The target was the ribonuclease VapC from Microcella, with the sequence: MIVVDASVLVALVSGSAEEVGRAAAALEEEPHWVVPEHTMIECVSAMRSMTLRGAMRTGRLADDVQQLVDLHLDVWPTEPLLGRVIALMQNVSAFDAAYLALAEELSAPFVTLDRRLASVPGIRCTVRVPGADDLSPSPRR

The starting binder was a nanobody, numbered sequentially along its chain: QVQLQESGGGLVQAGGSLRLSCAASGSLSSFIFVGWYRQAPGKQREFVAISKGDDTHYAGSVKGRFTISRDNAKNTVYLQMNSLEPEDTAVYYCNVAYGRTFYWGQGTQVTVSA

Here is the predicted structure of the unmutated complex.
Amino acid sequence: MIVVDASVLVALVSGSAEEVGRAAAALEEEPHWVVPEHTMIECVSAMRSMTLRGAMRTGRLADDVQQLVDLHLDVWPTEPLLGRVIALMQNVSAFDAAYLALAEELSAPFVTLDRRLASVPGIRCTVRVPGADDLSPSPRR
Amino acid sequence: QVQLQESGGGLVQAGGSLRLSCAASGSLSSFIFVGWYRQAPGKQREFVAISKGDDTHYAGSVKGRFTISRDNAKNTVYLQMNSLEPEDTAVYYCNVAYGRTFYWGQGTQVTVSA
């Protein structure tokens, strides 16, 4: 299983062809994608921001949100994680801390497009950041 | 379960052209994206081209020479390869994303002789 950042999901669903390729390379090895409770709204908020800056047509928003829903993500409660979120918040936002805390709880890798999250002091999970050359995923067979 | 079958590979002289085809068992419009990758002997598989909606992206080494396209009515993805070079010699794989699953074809061999 992997914990997946909203940035990776938005890139997969609403990104450019280049962005979707990077997201796909990060996700292809593991089909079990886990997220904290806030992730769906976080994705929708990011997609709205894309329409406001012209990176995405407003007419695609409902279809892209439906595509996100159809991923059937494994959504985990955030309340049990709040103690660890508070401990991490000194170095990251609470939203980012929720992903890190969930990944620690599950002993699972955290997949994100933000390389800065790989060097957060005191994290107890592996952080995986796809690079530009990660468009060459391994075959599963 | 999506099945993909590549065809159109073969032996061609440098400067020549080939068109690869990938027939899909599912509707192309239901895929998040469709793409082409290649693997040369002893090398890691590398990205070639990807199509998502109306948008496309190419590896720098093939940009301007290769074109990805699709025919939704035939559920077929194409890779038109022009001005082929010996460095393009590889097994070419079709790839699609459907839901949380990434499907790969068996590959088709392209060999470009000097």

All structures and changes in binding described here were predicted by computation, and none was observed experimentally.

The first mutant carried the binder edits I32→V/I50→V/D55→A/F102→R. Originally, I32 touched target L12, I50 and D55 lay against target A17, with D55 hydrogen-bonding to its backbone, and F102 covered target A24, L27, E28 and W33. The modelled interaction became much weaker, and the starting design remained the incumbent. No reliable binding geometry emerged. Placing a charge on a largely nonpolar patch was a plausible cause, although the shortened side chains may also have contributed.

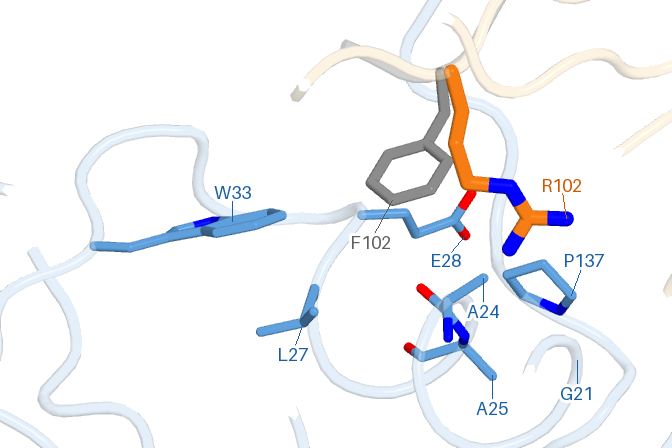
F102→R is overlaid on the earlier design's pose, with the old side chain in gray, the new one in orange and target residues, including A24, L27, E28 and W33, in blue. Only one of the repeated predictions is pictured each time, with dashes for its possible hydrogen bonds; the description keeps to bonds found in a majority of the models.

In D55→F/R100→H, the aspartate bonded to target A17 was replaced together with a CDR3 arginine that rested on target W33 and L71 and hydrogen-bonded to the backbone of P31 and L71. The pair was computed to be strongly unfavorable, and the binder's placement was uncertain. Lost backbone bonds could explain this, since phenylalanine has no polar group and histidine lacks the reach of arginine.

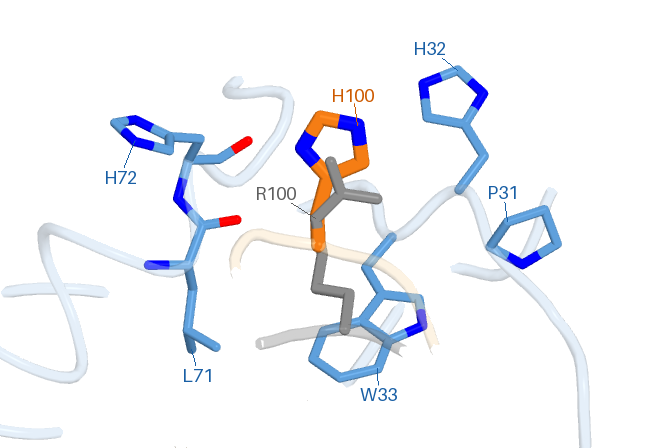
R100→H is shown with target P31, W33 and L71.

The next mutant, I32→N/I50→T, altered the isoleucines that contacted target L12 and A17, respectively. Predicted binding weakened sharply, and no dependable complex was obtained. Both edits put polar groups where hydrocarbon had met hydrocarbon, which probably made these positions more costly to bury.

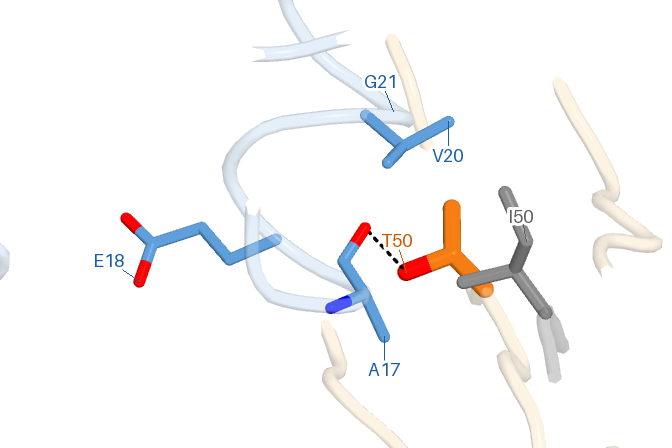
I50→T appears beside target A17, E18, V20 and G21.

K52→H/G53→Y changed adjacent residues of CDR2. K52 had bonded to the backbone of target V13 and touched V20, while lying near the similarly charged target R60; G53 had no persistent contact. The modelled interaction grew stronger, and this mutant became the incumbent. H52 kept the lysine's contacts, added a bond to the backbone of target G15 and met S14 and A17. Y53 lay against target R60 and hydrogen-bonded to D64, and binder I50 gained contact with target V20. Relief of charge repulsion and the new contacts at position 53 may both have helped, but their shares could not be separated.

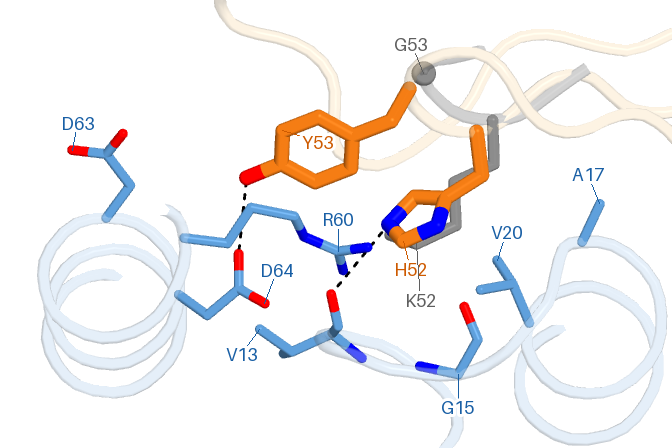
K52→H/G53→Y is shown among target V13, G15, A17, V20, R60 and D64.

G99→W/F102→L replaced a glycine that grazed target L71 and the phenylalanine on target A24, L27, E28 and W33. The computed effect was highly unfavorable. W99 reached target H72, but L102 no longer touched target L27. Binder R100 lost its packing on target W33 and its side-chain bonds to P31 and L71, forming main-chain bonds with W33 and L71 instead, while binder I32 picked up target V13. The bulky tryptophan, the smaller leucine or both had apparently shifted CDR3 into a poorer arrangement.

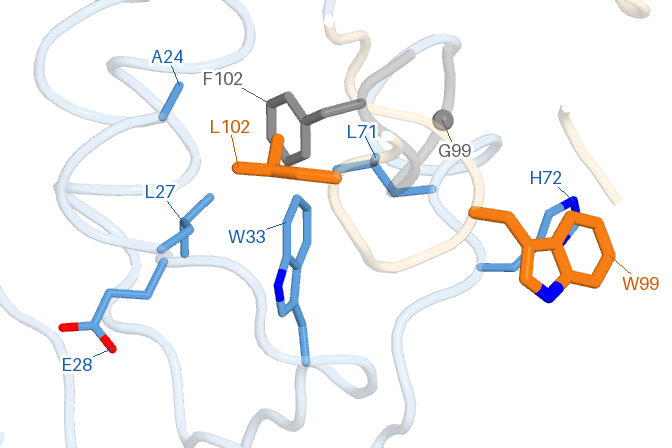
G99→W/F102→L is drawn with target A24, L27, E28, W33, L71 and H72.

With I50→Y/T56→W, the edits fell on an isoleucine seated against target A17 and V20 and a threonine that only brushed A17. The interaction was much weaker in the model, which could not settle on a position for the binder. Because position 50 already lay close against the target helix, crowding by tyrosine seemed the likelier cause.

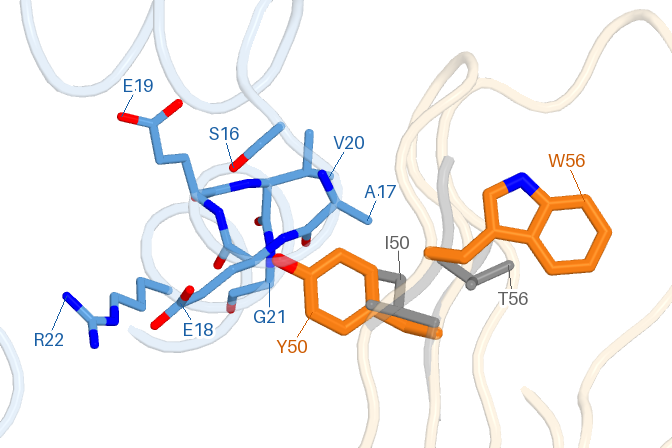
I50→Y/T56→W is superimposed on the earlier design's pose near target A17, E18, V20 and G21.

I32→L/F102→N involved the binder's contact with target L12 and, again, the ring spanning target A24, L27, E28 and W33. A large loss of predicted binding followed, with no trustworthy structure to inspect. Small, polar asparagine was presumably a poor substitute for that ring, though the altered branching at position 32 could also have mattered.

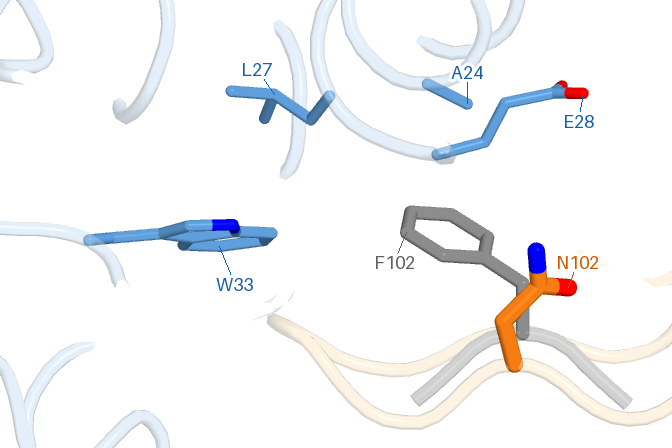
F102→N is laid onto the earlier design's pose beside target A24, L27, E28 and W33.

The mutant D55→A/R100→L returned to the side chains that bonded to the target backbone, D55 at A17 and R100 at P31 and L71. It was computed to be far less favorable than the incumbent, and its docking was unresolved. Neither new side chain can form hydrogen bonds, suggesting that nonpolar contact was insufficient at one or both sites.

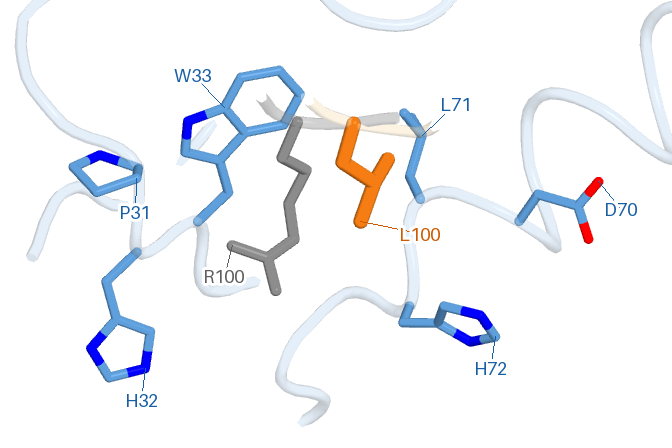
R100→L is placed on the earlier design's pose with target P31, W33 and L71.

H52→F/G99→S exchanged the histidine that bonded to the backbone of target V13 and G15 and touched S14, A17 and V20, along with the glycine beside target L71. The modelled interaction weakened greatly, leaving the new contacts uncertain. Phenylalanine retains a ring but lacks the nitrogens of histidine, so lost hydrogen bonding was a reasonable explanation, although an effect of the serine was not excluded.

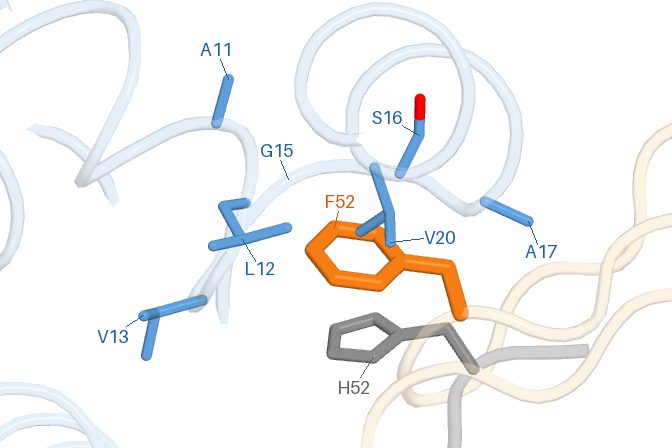
H52→F is overlaid on the earlier design's pose among target V13, G15, A17 and V20.

I50→M/F102→T altered the isoleucine on target A17 and V20 and the phenylalanine on target A24, L27, E28 and W33. The combination was predicted to be very unfavorable and yielded no credible complex. Threonine was probably too small to cover the patch beneath the ring, and flexible methionine may have fitted less snugly than isoleucine.

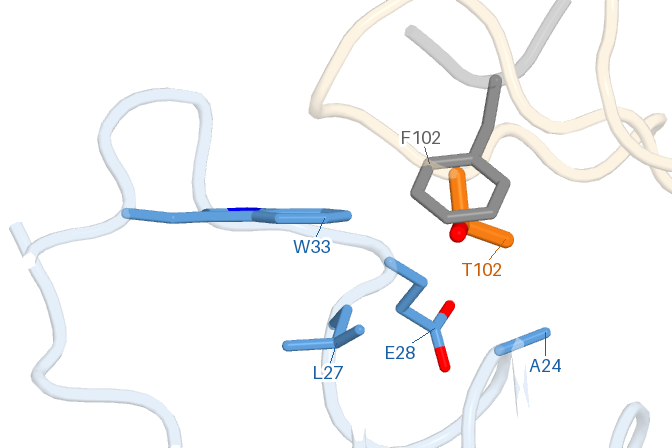
F102→T appears with target A24, L27, E28 and W33.

In F33→Y/H57→F, the original F33 contacted target V20 and A24, and H57 contacted target A17 and E18. These edits were computed to be favorable and were carried forward in a new incumbent. Y33 kept the same partners, whereas F57 retained those of the histidine and also reached target L135. The added nonpolar contact may have accounted for the gain, but neither edit was tested alone.

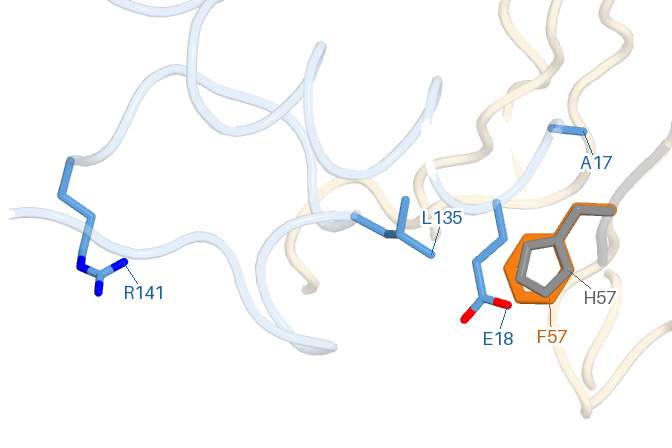
H57→F is shown beside target A17, E18 and L135.

V34→T/A97→M/G99→K/T101→I changed residues with no lasting target contact, apart from the light touch of G99 on target D70 and L71. The modelled interaction became stronger, and all four edits passed into the incumbent. M97 settled against target L12 and W33, while K99 only skimmed target D70, L71 and H72, I101 grazed target P31, and T34 had no stable partner. Binder F102 traded target E28 for E29, and binder H52 lost its contact with target S14 and its bond to G15. Methionine filling a nonpolar gap was the most evident explanation, though the other edits could have contributed.

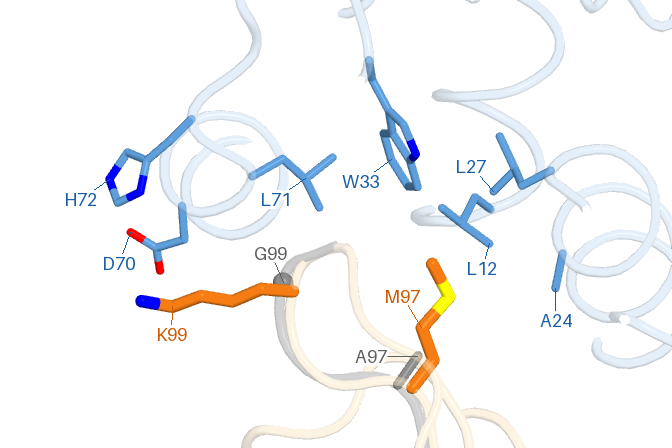
A97→M/G99→K is drawn with target L12, W33, D70, L71 and H72.

Y33→P/H52→K/Y53→G/M97→L restored the original residues at 52 and 53 and replaced the tyrosine on target V20 and A24 and the methionine on target L12 and W33. In the incumbent, H52 bonded to target V13 and R60 and touched A17 and V20, while Y53 engaged target R60 and D64. Predicted binding was far weaker. P33 retained only target V20, G53 lost both partners, and L97 scarcely reached the target, although K52 bonded to the backbone of target V13 and G15. Binder I32 left target L12 and binder Y37 lost its bond to target L135, while binder F31 and F47 gained contacts with target R60 and S136, respectively. The widespread loss of packing probably outweighed these additions.

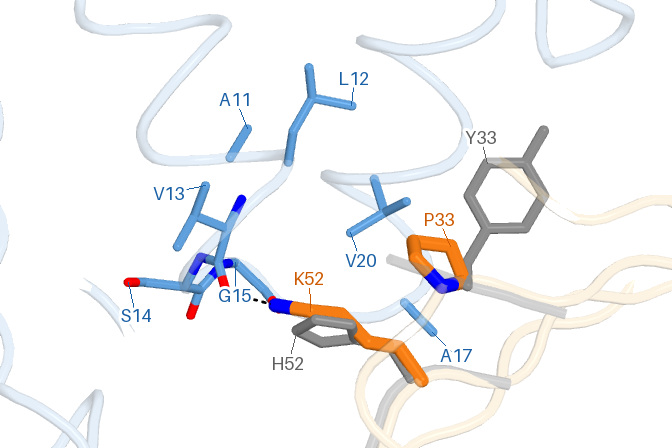
Y33→P/H52→K is shown among target V13, G15, A17 and V20.

Y53→Q/T56→W exchanged the tyrosine that lay on target R60 and bonded to D64, and the threonine at the edge of target A17. The modelled interaction was essentially unchanged, so the incumbent was retained. Q53 reproduced both contacts and added a bond to the backbone of target V13, and binder H52 regained its bond to target G15. W56 still only brushed target A17. Position 53 thus appeared not to need a ring, provided that packing and hydrogen bonding were preserved.

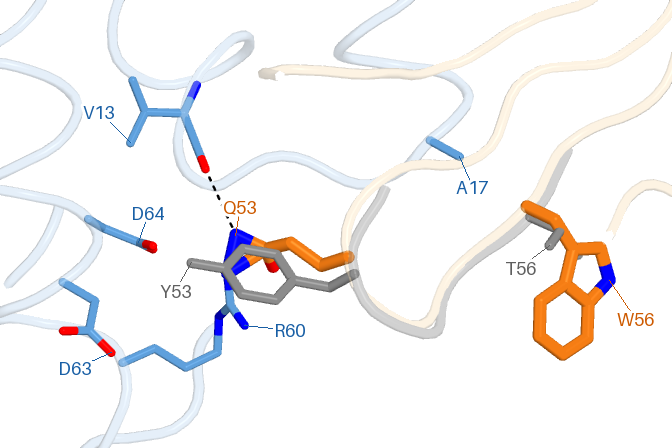
Y53→Q/T56→W appears with target V13, A17, R60 and D64.

In Y53→L/M97→R, the tyrosine contacting target R60 and D64 was replaced along with the methionine against target L12 and W33. The result was computed to be markedly unfavorable. L53 still touched target R60 but could not bond to D64, and R97 met target L12 and bonded to its backbone but missed W33. Binder H52 gained contacts, whereas binder I32, Y33 and Y37 lost interactions with target L12, A24 and L135, respectively. The missing bond to D64, a charge in a nonpolar site or both may have been responsible.

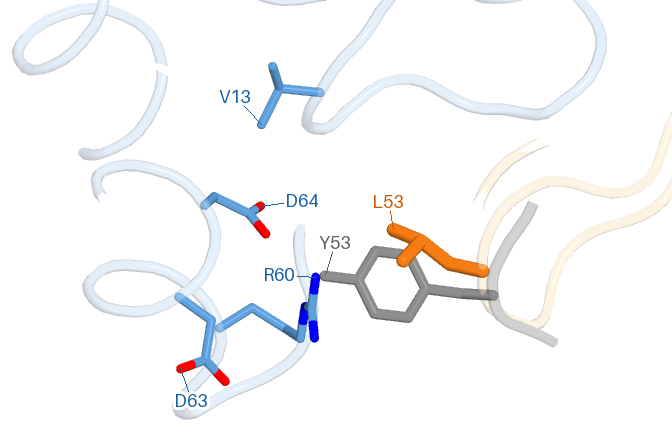
Y53→L is shown beside target V13, R60, D63 and D64.

The best design overall carried F33→Y/V34→T/K52→H/G53→Y/H57→F/A97→M/G99→K/T101→I, and its modelled interaction was far stronger than that of the starting binder. Its sequence was: QVQLQESGGGLVQAGGSLRLSCAASGSLSSFIYTGWYRQAPGKQREFVAISHYDDTFYAGSVKGRFTISRDNAKNTVYLQMNSLEPEDTAVYYCNVMYKRIFYWGQGTQVTVSA

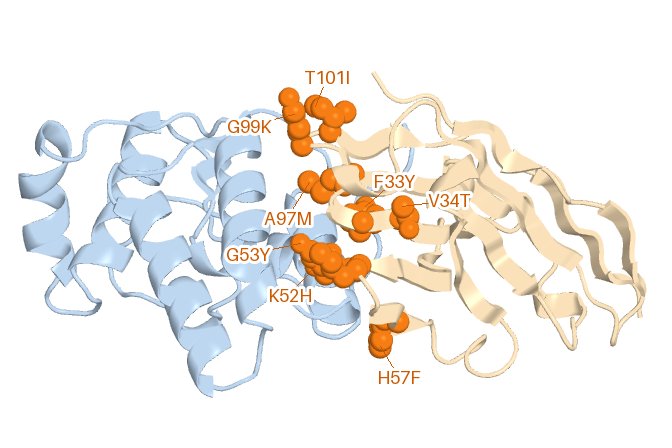
The whole final complex is shown with the target in pale blue, the binder in pale orange and the side chains that differ from the start as orange spheres.

Taken together, the predictions favored a binder that covered the target's nonpolar surface at L12, A17, V20, A24 and W33 with isoleucines at 32 and 50, aromatic rings at 33 and 102 and methionine at 97, while binder F57, Y37 and F47 met the target loop around L135. Around this core they favored side chains able to hydrogen-bond: H52, D55 and R100 to the target backbone, and tyrosine or glutamine at 53 to target D64. Position 56 could accept bulk without evident benefit. Although edits were never tested singly, the predictions argued against smaller or polar replacements for F102, reshaping I32 or I50, placing a charge at 97, and putting purely nonpolar side chains at 52, 53, 55 or 100.